# Fitting a nanobody to an ArsR-type helix-turn-helix domain

The surface this nanobody covered was part helix and part loop: a helical face with exposed aromatic side chains, next to a largely polar stretch that offered backbone hydrogen bonds. It belongs to an HTH arsR-type domain-containing protein from Micrococcales. All structures and effects on binding described here came from computer prediction, and none was measured.

Target sequence: MVFGANPLRGAIIRLLALNPEGMTSGAIQRELNTTYQTVFRHLQEMESTGIVTSDAGEKRQGQRVIYVLDSSALRAALHGYEAYLLGG

Starting nanobody: QVKLQESGGGLVQPGESLTLSCAVSVRGANIFFLGWYRQAPGKQREMVASITDTVDIDYLDSVKGRFTVSRDNTKNTVKLQMNSLKPEDTAIYYCNAFIFDDRYGDNYWGQGTQVTVSS

In silico complex, binder last:
């Protein structure tokens, strides 16, 4: 991202794009060699906007949350941001 | 092994109250974040209320003033007091716990508990 990009957030998005089956927060932390608090906050924010989704349900009790990139949502957010910047 | 057990769901009338509870079974690790999420049929799951180990509390705007989250670190329990319930609060409510040891950690899901507010 050209403006306002956070390098760590970009790295998280790239990891999720390269792993379309999803990743746990812990796997992301280890791959990027960073702490749980930093990754947690980025994932929470991206989930709140729909760019990232997570699994839940009866079969998931006691299992780690798996985060999946919604690439369509990401593209929509990027296009919307472009339109905003250009006066749209 | 991590186990999250929700309880306290049920069927109520509009305006009534419920208290959800989630007990987290974890050995030798710290709980950074405890949160309540909900998902109604055909809707995306949304965070309703959360509380961290430093007592940073966050609420979904539509439940502010009606719902109260609290945690008991001696029992590893989070509670959600839900007052003035409305039909739009009908959903499956899921407990989520972020558990860490040292600098790494992960979130875990509970099974979910149904809350139904009759319309």
């Amino acid at each position: 991202m050209v403006f306002g990009a956070n390098p760590l957030r970009g790295a998280i998005i790239r990891l999720l794009a390269l792993n379309p089956e999803g990743m746990t927060s812990g796997a992301i932390q280890r791959e990027l060699n960073t702490t749980y608090q930093t990754v947690f906050r980025h994932l929470q924010e991206m989930e709140s906007t729909g760019i990232v989704t997570s699994d839940a349900g009866e079969k998931r009790q006691g299992q780690r949350v798996i985060y999946v990139l919604d690439s369509s949502a990401l593209r929509a957010a990027l296009h919307g941001y472009e339109a905003y910047l250009l006066g749209g | 092994q991590v186990k999250l057990q929700e309880s306290g769901g049920g069927l109520v009338q509009p305006g009534e109250s419920l208290t959800l509870s989630c007990a987290v079974s974890v050995r030798g690790a710290n709980i950074f974040f405890l949160g309540w999420y909900r998902q109604a049929p055909g809707k995306q799951r949304e965070m309703v209320a959360s509380i961290t180990d430093t007592v940073d509390i966050d609420y979904l705007d539509s439940v502010k003033g009606r719902f109260t989250v609290s945690r008991d670190n001696t029992k590893n329990t989070v509670k959600l007091q839900m007052n003035s319930l409305k039909p739009e609060d009908t959903a499956i409510y899921y407990c989520n716990a972020f558990i860490f040891d040292d600098r790494y950690g992960d979130n875990y899901w509970g099974q979910g508990t149904q809350v139904t507010v009759s319309s």

Residues are numbered sequentially along each chain, without an antibody numbering scheme. At the start, the binder's CDR1 lay against the target's Y36, Q37 and F40, while CDR3 reached from that helix across S25–R30 to Q63–Y67. Each round mutated the nanobody and was compared with the working design, the best one up to that point.

## CDR3 along the polar surface

Round 1 tried N107E, and predicted affinity fell sharply. The binder's asparagine had rested on target V65, paired with its backbone and hydrogen-bonded to Y67. Glutamate is longer, charged and unable to donate a side-chain hydrogen bond, any of which could explain why no reliable pose emerged.

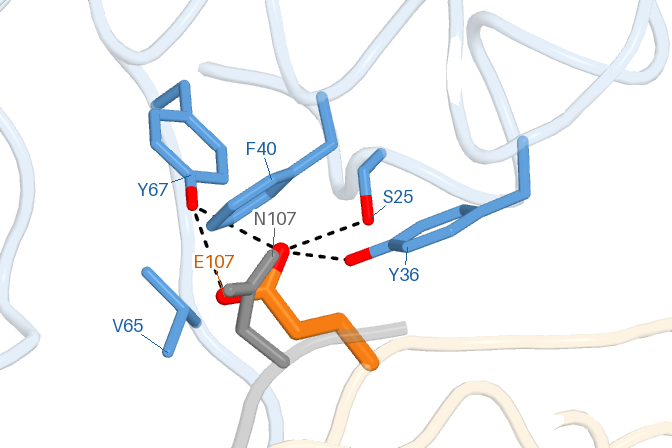
N107E near target S25, V65 and Y67, with the old side chain in gray, the new one in orange and target residues in blue. Only one of the repeated predictions is pictured each time, with dashes for its possible hydrogen bonds; the description keeps to bonds found in a majority of the models.

Round 2 combined R103I with D106E and came out far behind in the prediction. R103 had hydrogen-bonded to target N33 and the Y36 backbone, while D106 had bonded to the S25 and G26 backbone and formed a salt bridge with R64. Glutamate kept the charge but may have reached too far, though either mutation could have been responsible.

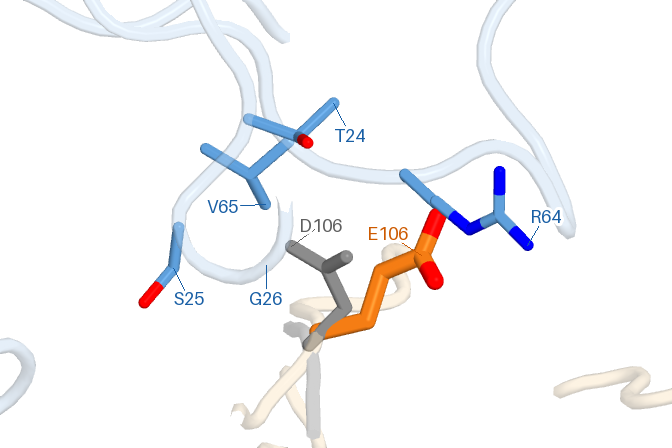
D106E beside target S25, G26 and R64.

In round 3, Y104H was predicted to diminish binding greatly. The tyrosine had leaned on target Q29 and R30, and the smaller, more polar histidine perhaps covered their aliphatic stems poorly. The starting nanobody remained the working design.

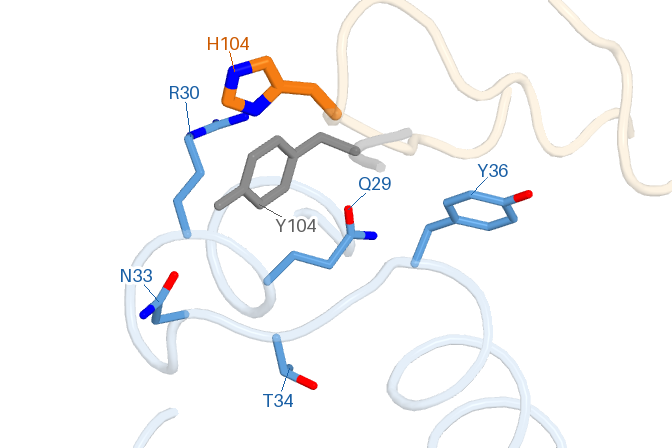
Y104H beside target Q29 and R30.

## CDR1 and the aromatic helix

With F32W in round 4, predicted affinity rose. Tryptophan kept the phenylalanine's contacts with target Y36, Q37 and F40 and extended them to R41, suggesting that a broader ring suited this face. Elsewhere, binder N107 gained contact with F40, while D106 stopped resting against S25. W32 joined the working design.

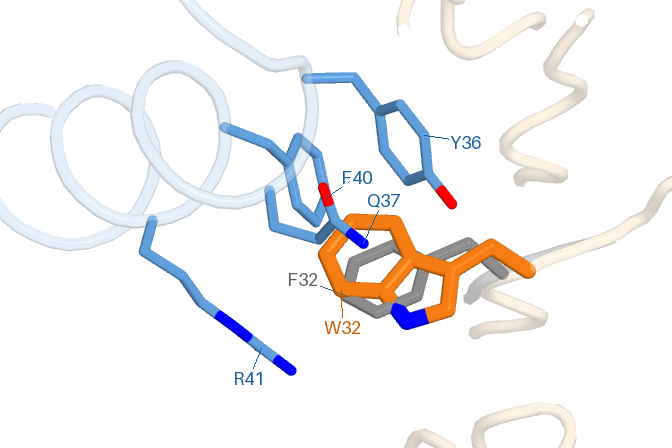
F32W against target Y36, Q37, F40 and R41.

## Along the CDR3 loop

R103L, in round 5, left predicted binding about level and was not kept. In this working design the arginine only grazed target Q29 and Y36, as did the leucine, so the charge seemed dispensable.

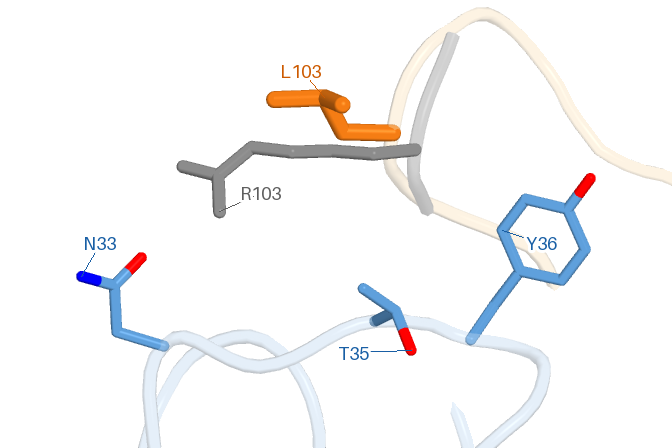
R103L near target N33, T35 and Y36.

Round 6 returned to N107E, which was far inferior by the score. The asparagine now touched target F40 as well as V65 and Y67, and a carboxylate was probably unwelcome among such nonpolar neighbors.

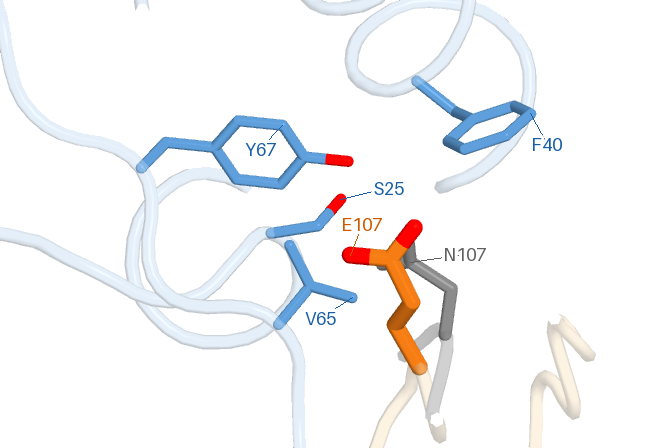
N107E among target F40, V65 and Y67.

Round 7 paired D102S with Y108Q, and predicted affinity fell steeply. D102 had merely brushed target Y36, whereas Y108 had lain along Q63 and R64 and hydrogen-bonded to the latter. That made the lost ring the likelier cause, although this round could not separate the two.

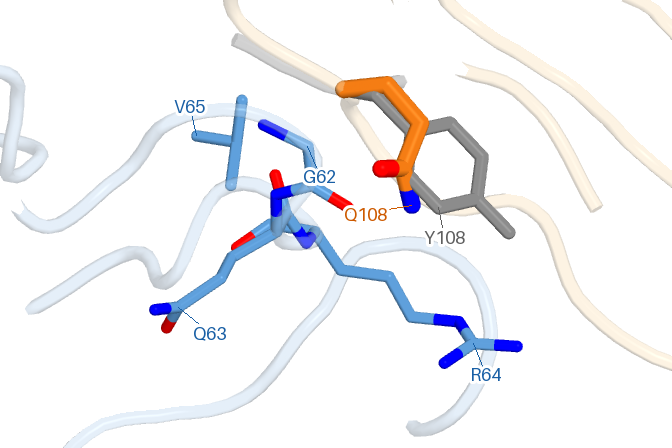
Y108Q beside target Q63 and R64.

Y104T came out far behind in the prediction in round 8, with no dependable pose. Short, polar threonine presumably could not replace the surface that tyrosine had laid against target Q29 and R30.

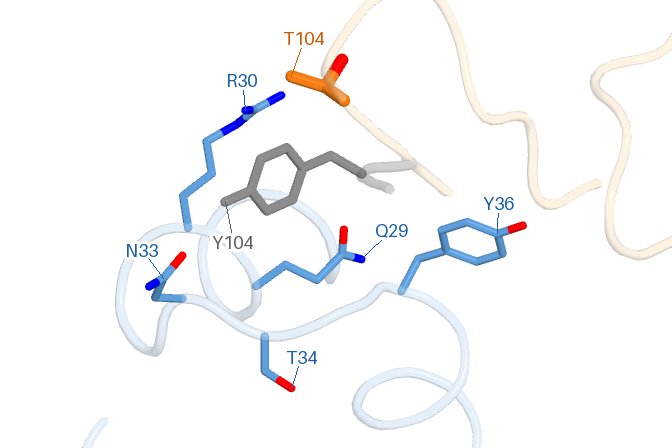
Y104T near target Q29 and R30.

Round 9 brought F100L together with Y108F, a pair predicted to boost binding. Leucine still met target Y36, and phenylalanine still lay along Q63 and R64, though without the tyrosine's hydrogen bond. That bond seemed expendable, but the contacts did not explain the gain, and neither mutation could be credited alone. Both were carried forward.

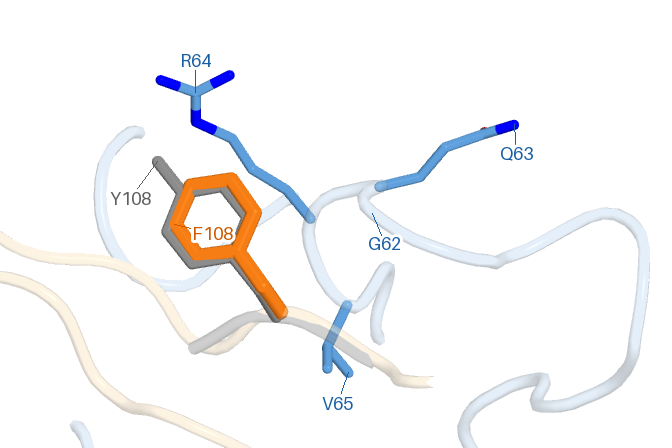
Y108F alongside target G62, Q63 and R64.

## The contact with target F40

In round 10, F33G was far inferior by the score. The binder's phenylalanine had pressed against target F40. Glycine removed that side chain altogether, probably leaving a gap and loosening CDR1.

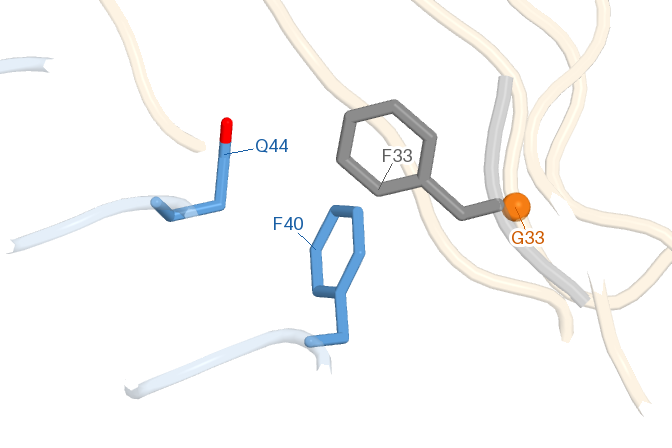
F33G near target F40 and Q44.

## CDR3 between target G26 and R64

Round 11 tested Y104I, and predicted affinity held roughly steady, so tyrosine stayed. Isoleucine kept the contact with target R30 and traded Q29 for G26, while binder D106 picked up a hydrogen bond to T24. Set beside histidine and threonine in earlier designs, this suggested that hydrophobic bulk mattered more here than aromaticity.

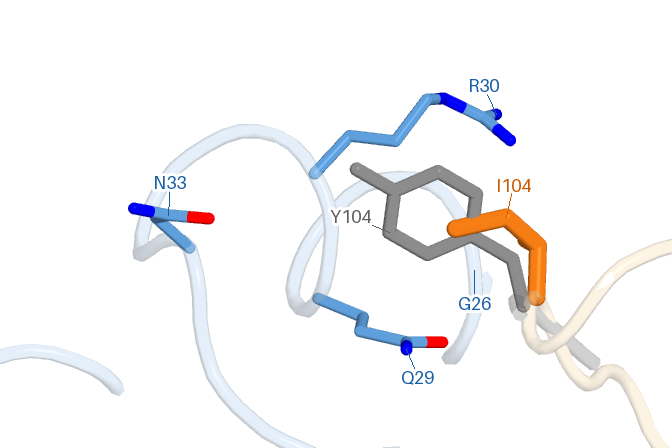
Y104I beside target G26, Q29 and R30.

F108K, in round 12, was predicted to diminish binding severely. It replaced the ring lying along target Q63 and R64 with a flexible, positive side chain, which the arginine may have repelled.

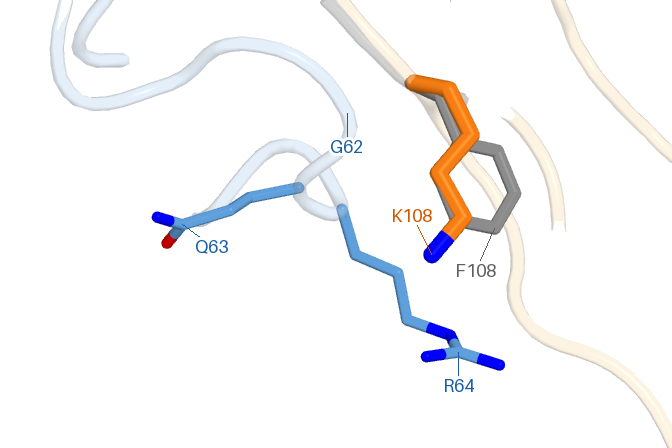
F108K near target Q63 and R64.

With D106I in round 13, predicted affinity dropped a long way. Isoleucine could supply neither the aspartate's salt bridge to target R64 nor its hydrogen bonds to the S25 and G26 backbone, likely leaving those groups unsatisfied.

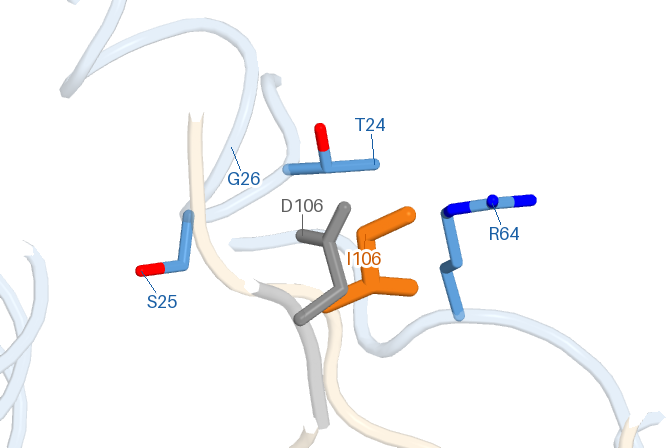
D106I among target S25, G26 and R64.

Round 14 tried F108Q, which came out well behind in the prediction. Glutamine is neutral, so repulsion from target R64 could not account for this result. Losing the flat ring against Q63 and R64 was an explanation that fitted both glutamine and lysine.

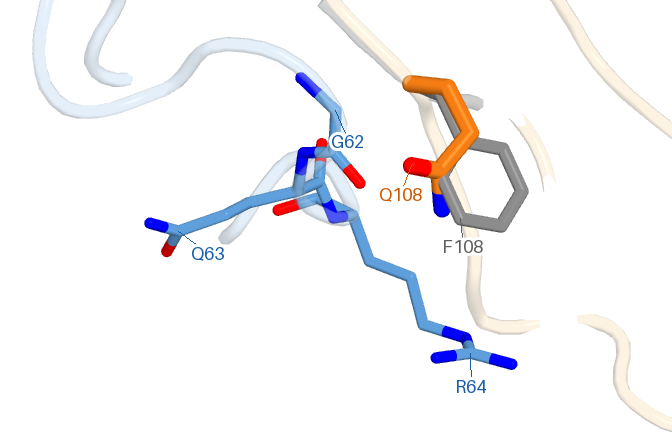
F108Q near target G62, Q63 and R64.

In round 15, G105N was inferior by the score, and by a wide margin. The glycine's backbone had hydrogen-bonded to target G26 and Q29. Such a close approach may have left no room for a side chain, or required a bend that glycine adopts most easily.

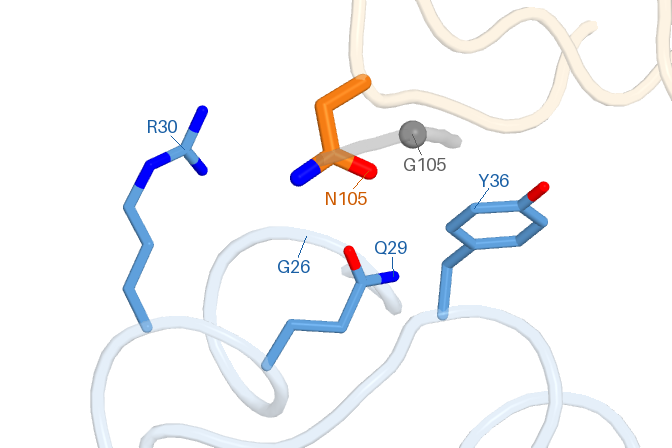
G105N near target G26, Q29 and R30.

## The aromatic helix and the R64 loop

Round 16 combined F33L with F108Y, made little difference to predicted binding and was not adopted. Leucine preserved the contact with target F40, and tyrosine those with Q63 and R64. Elsewhere, a salt bridge formed between binder D58 and target R41, while one between binder R45 and target E47 disappeared. The two mutations might have been neutral or might have offset each other.

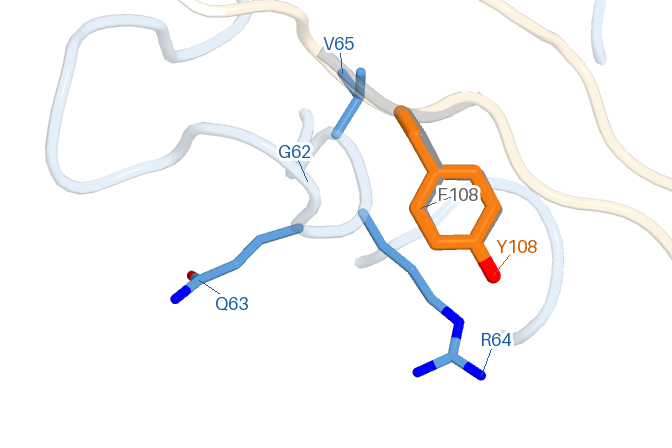
F108Y alongside target Q63, R64 and V65.

F98W, in round 17, was predicted to boost binding and entered the working design. Phenylalanine had touched target Y36 and F40, whereas tryptophan spanned F40 and S25. The binder's backbone also gained hydrogen bonds, from R103 to Q29 and from G105 to S25. The larger ring may have seated CDR3 better, even though W32 lost touch with target Q37.

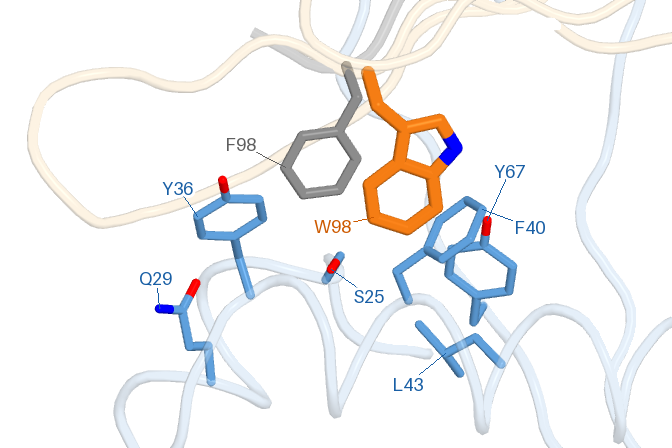
F98W among target S25, Y36 and F40.

Round 18 tried F33L alone, and it came out ahead in the prediction and was kept. Leucine met target F40 as phenylalanine had, but its neighbors shifted: binder W32 regained Q37, M47 reached Q44 and W98 reached V39, while D106 lost its bond to the S25 backbone. A smaller hydrophobic side chain plausibly let the surfaces settle together. Unlike round 16, this design had W98 and F108, so the benefit may have depended on context.

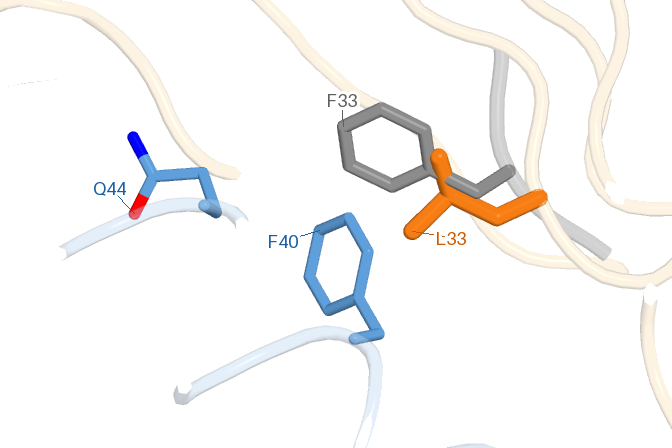
F33L beside target F40 and Q44.

Round 19 joined L100K to F108Q, and predicted affinity fell heavily. Leucine had rested on target Y36, and phenylalanine on G62, Q63 and R64. Since F108Q alone had caused a large drop earlier, the result said little about lysine at position 100.

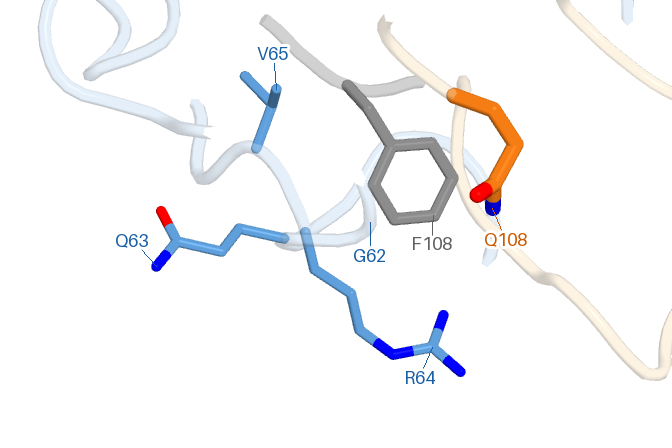
F108Q beside target G62, Q63, R64 and V65.

## What this target asks of a binder

The best design overall came from round 18 and carried F32W, F33L, F98W, F100L and Y108F. It was far superior to the start by the score, with a confidently predicted interface.

Final nanobody: QVKLQESGGGLVQPGESLTLSCAVSVRGANIWLLGWYRQAPGKQREMVASITDTVDIDYLDSVKGRFTVSRDNTKNTVKLQMNSLKPEDTAIYYCNAWILDDRYGDNFWGQGTQVTVSS

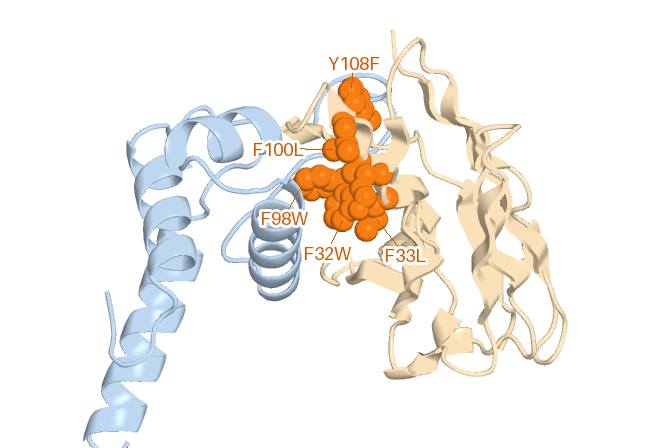
The final complex, with the target in pale blue, the binder in pale orange and side chains that differ from the start as orange spheres.

The predictions favored hydrophobic coverage of the target's Y36 and F40 helix, with tryptophan at binder positions 32 and 98 and leucine at 33. Leucine also served at 100, although its own effect was never isolated. Along the target's long polar side chains, they favored nonpolar surface: tyrosine or isoleucine at 104 against R30, and phenylalanine or tyrosine at 108 against Q63 and R64.

Between those positions, the predictions favored keeping the original residues, with G105 close to the target backbone, D106 bridging G26 and R64, and N107 engaging V65 and Y67. Position 103 was more forgiving and accepted leucine. The changes to avoid, by these predictions, were glycine at 33, histidine or threonine at 104, lysine or glutamine at 108, and the larger or nonpolar replacements tried in the G105–D106–N107 stretch.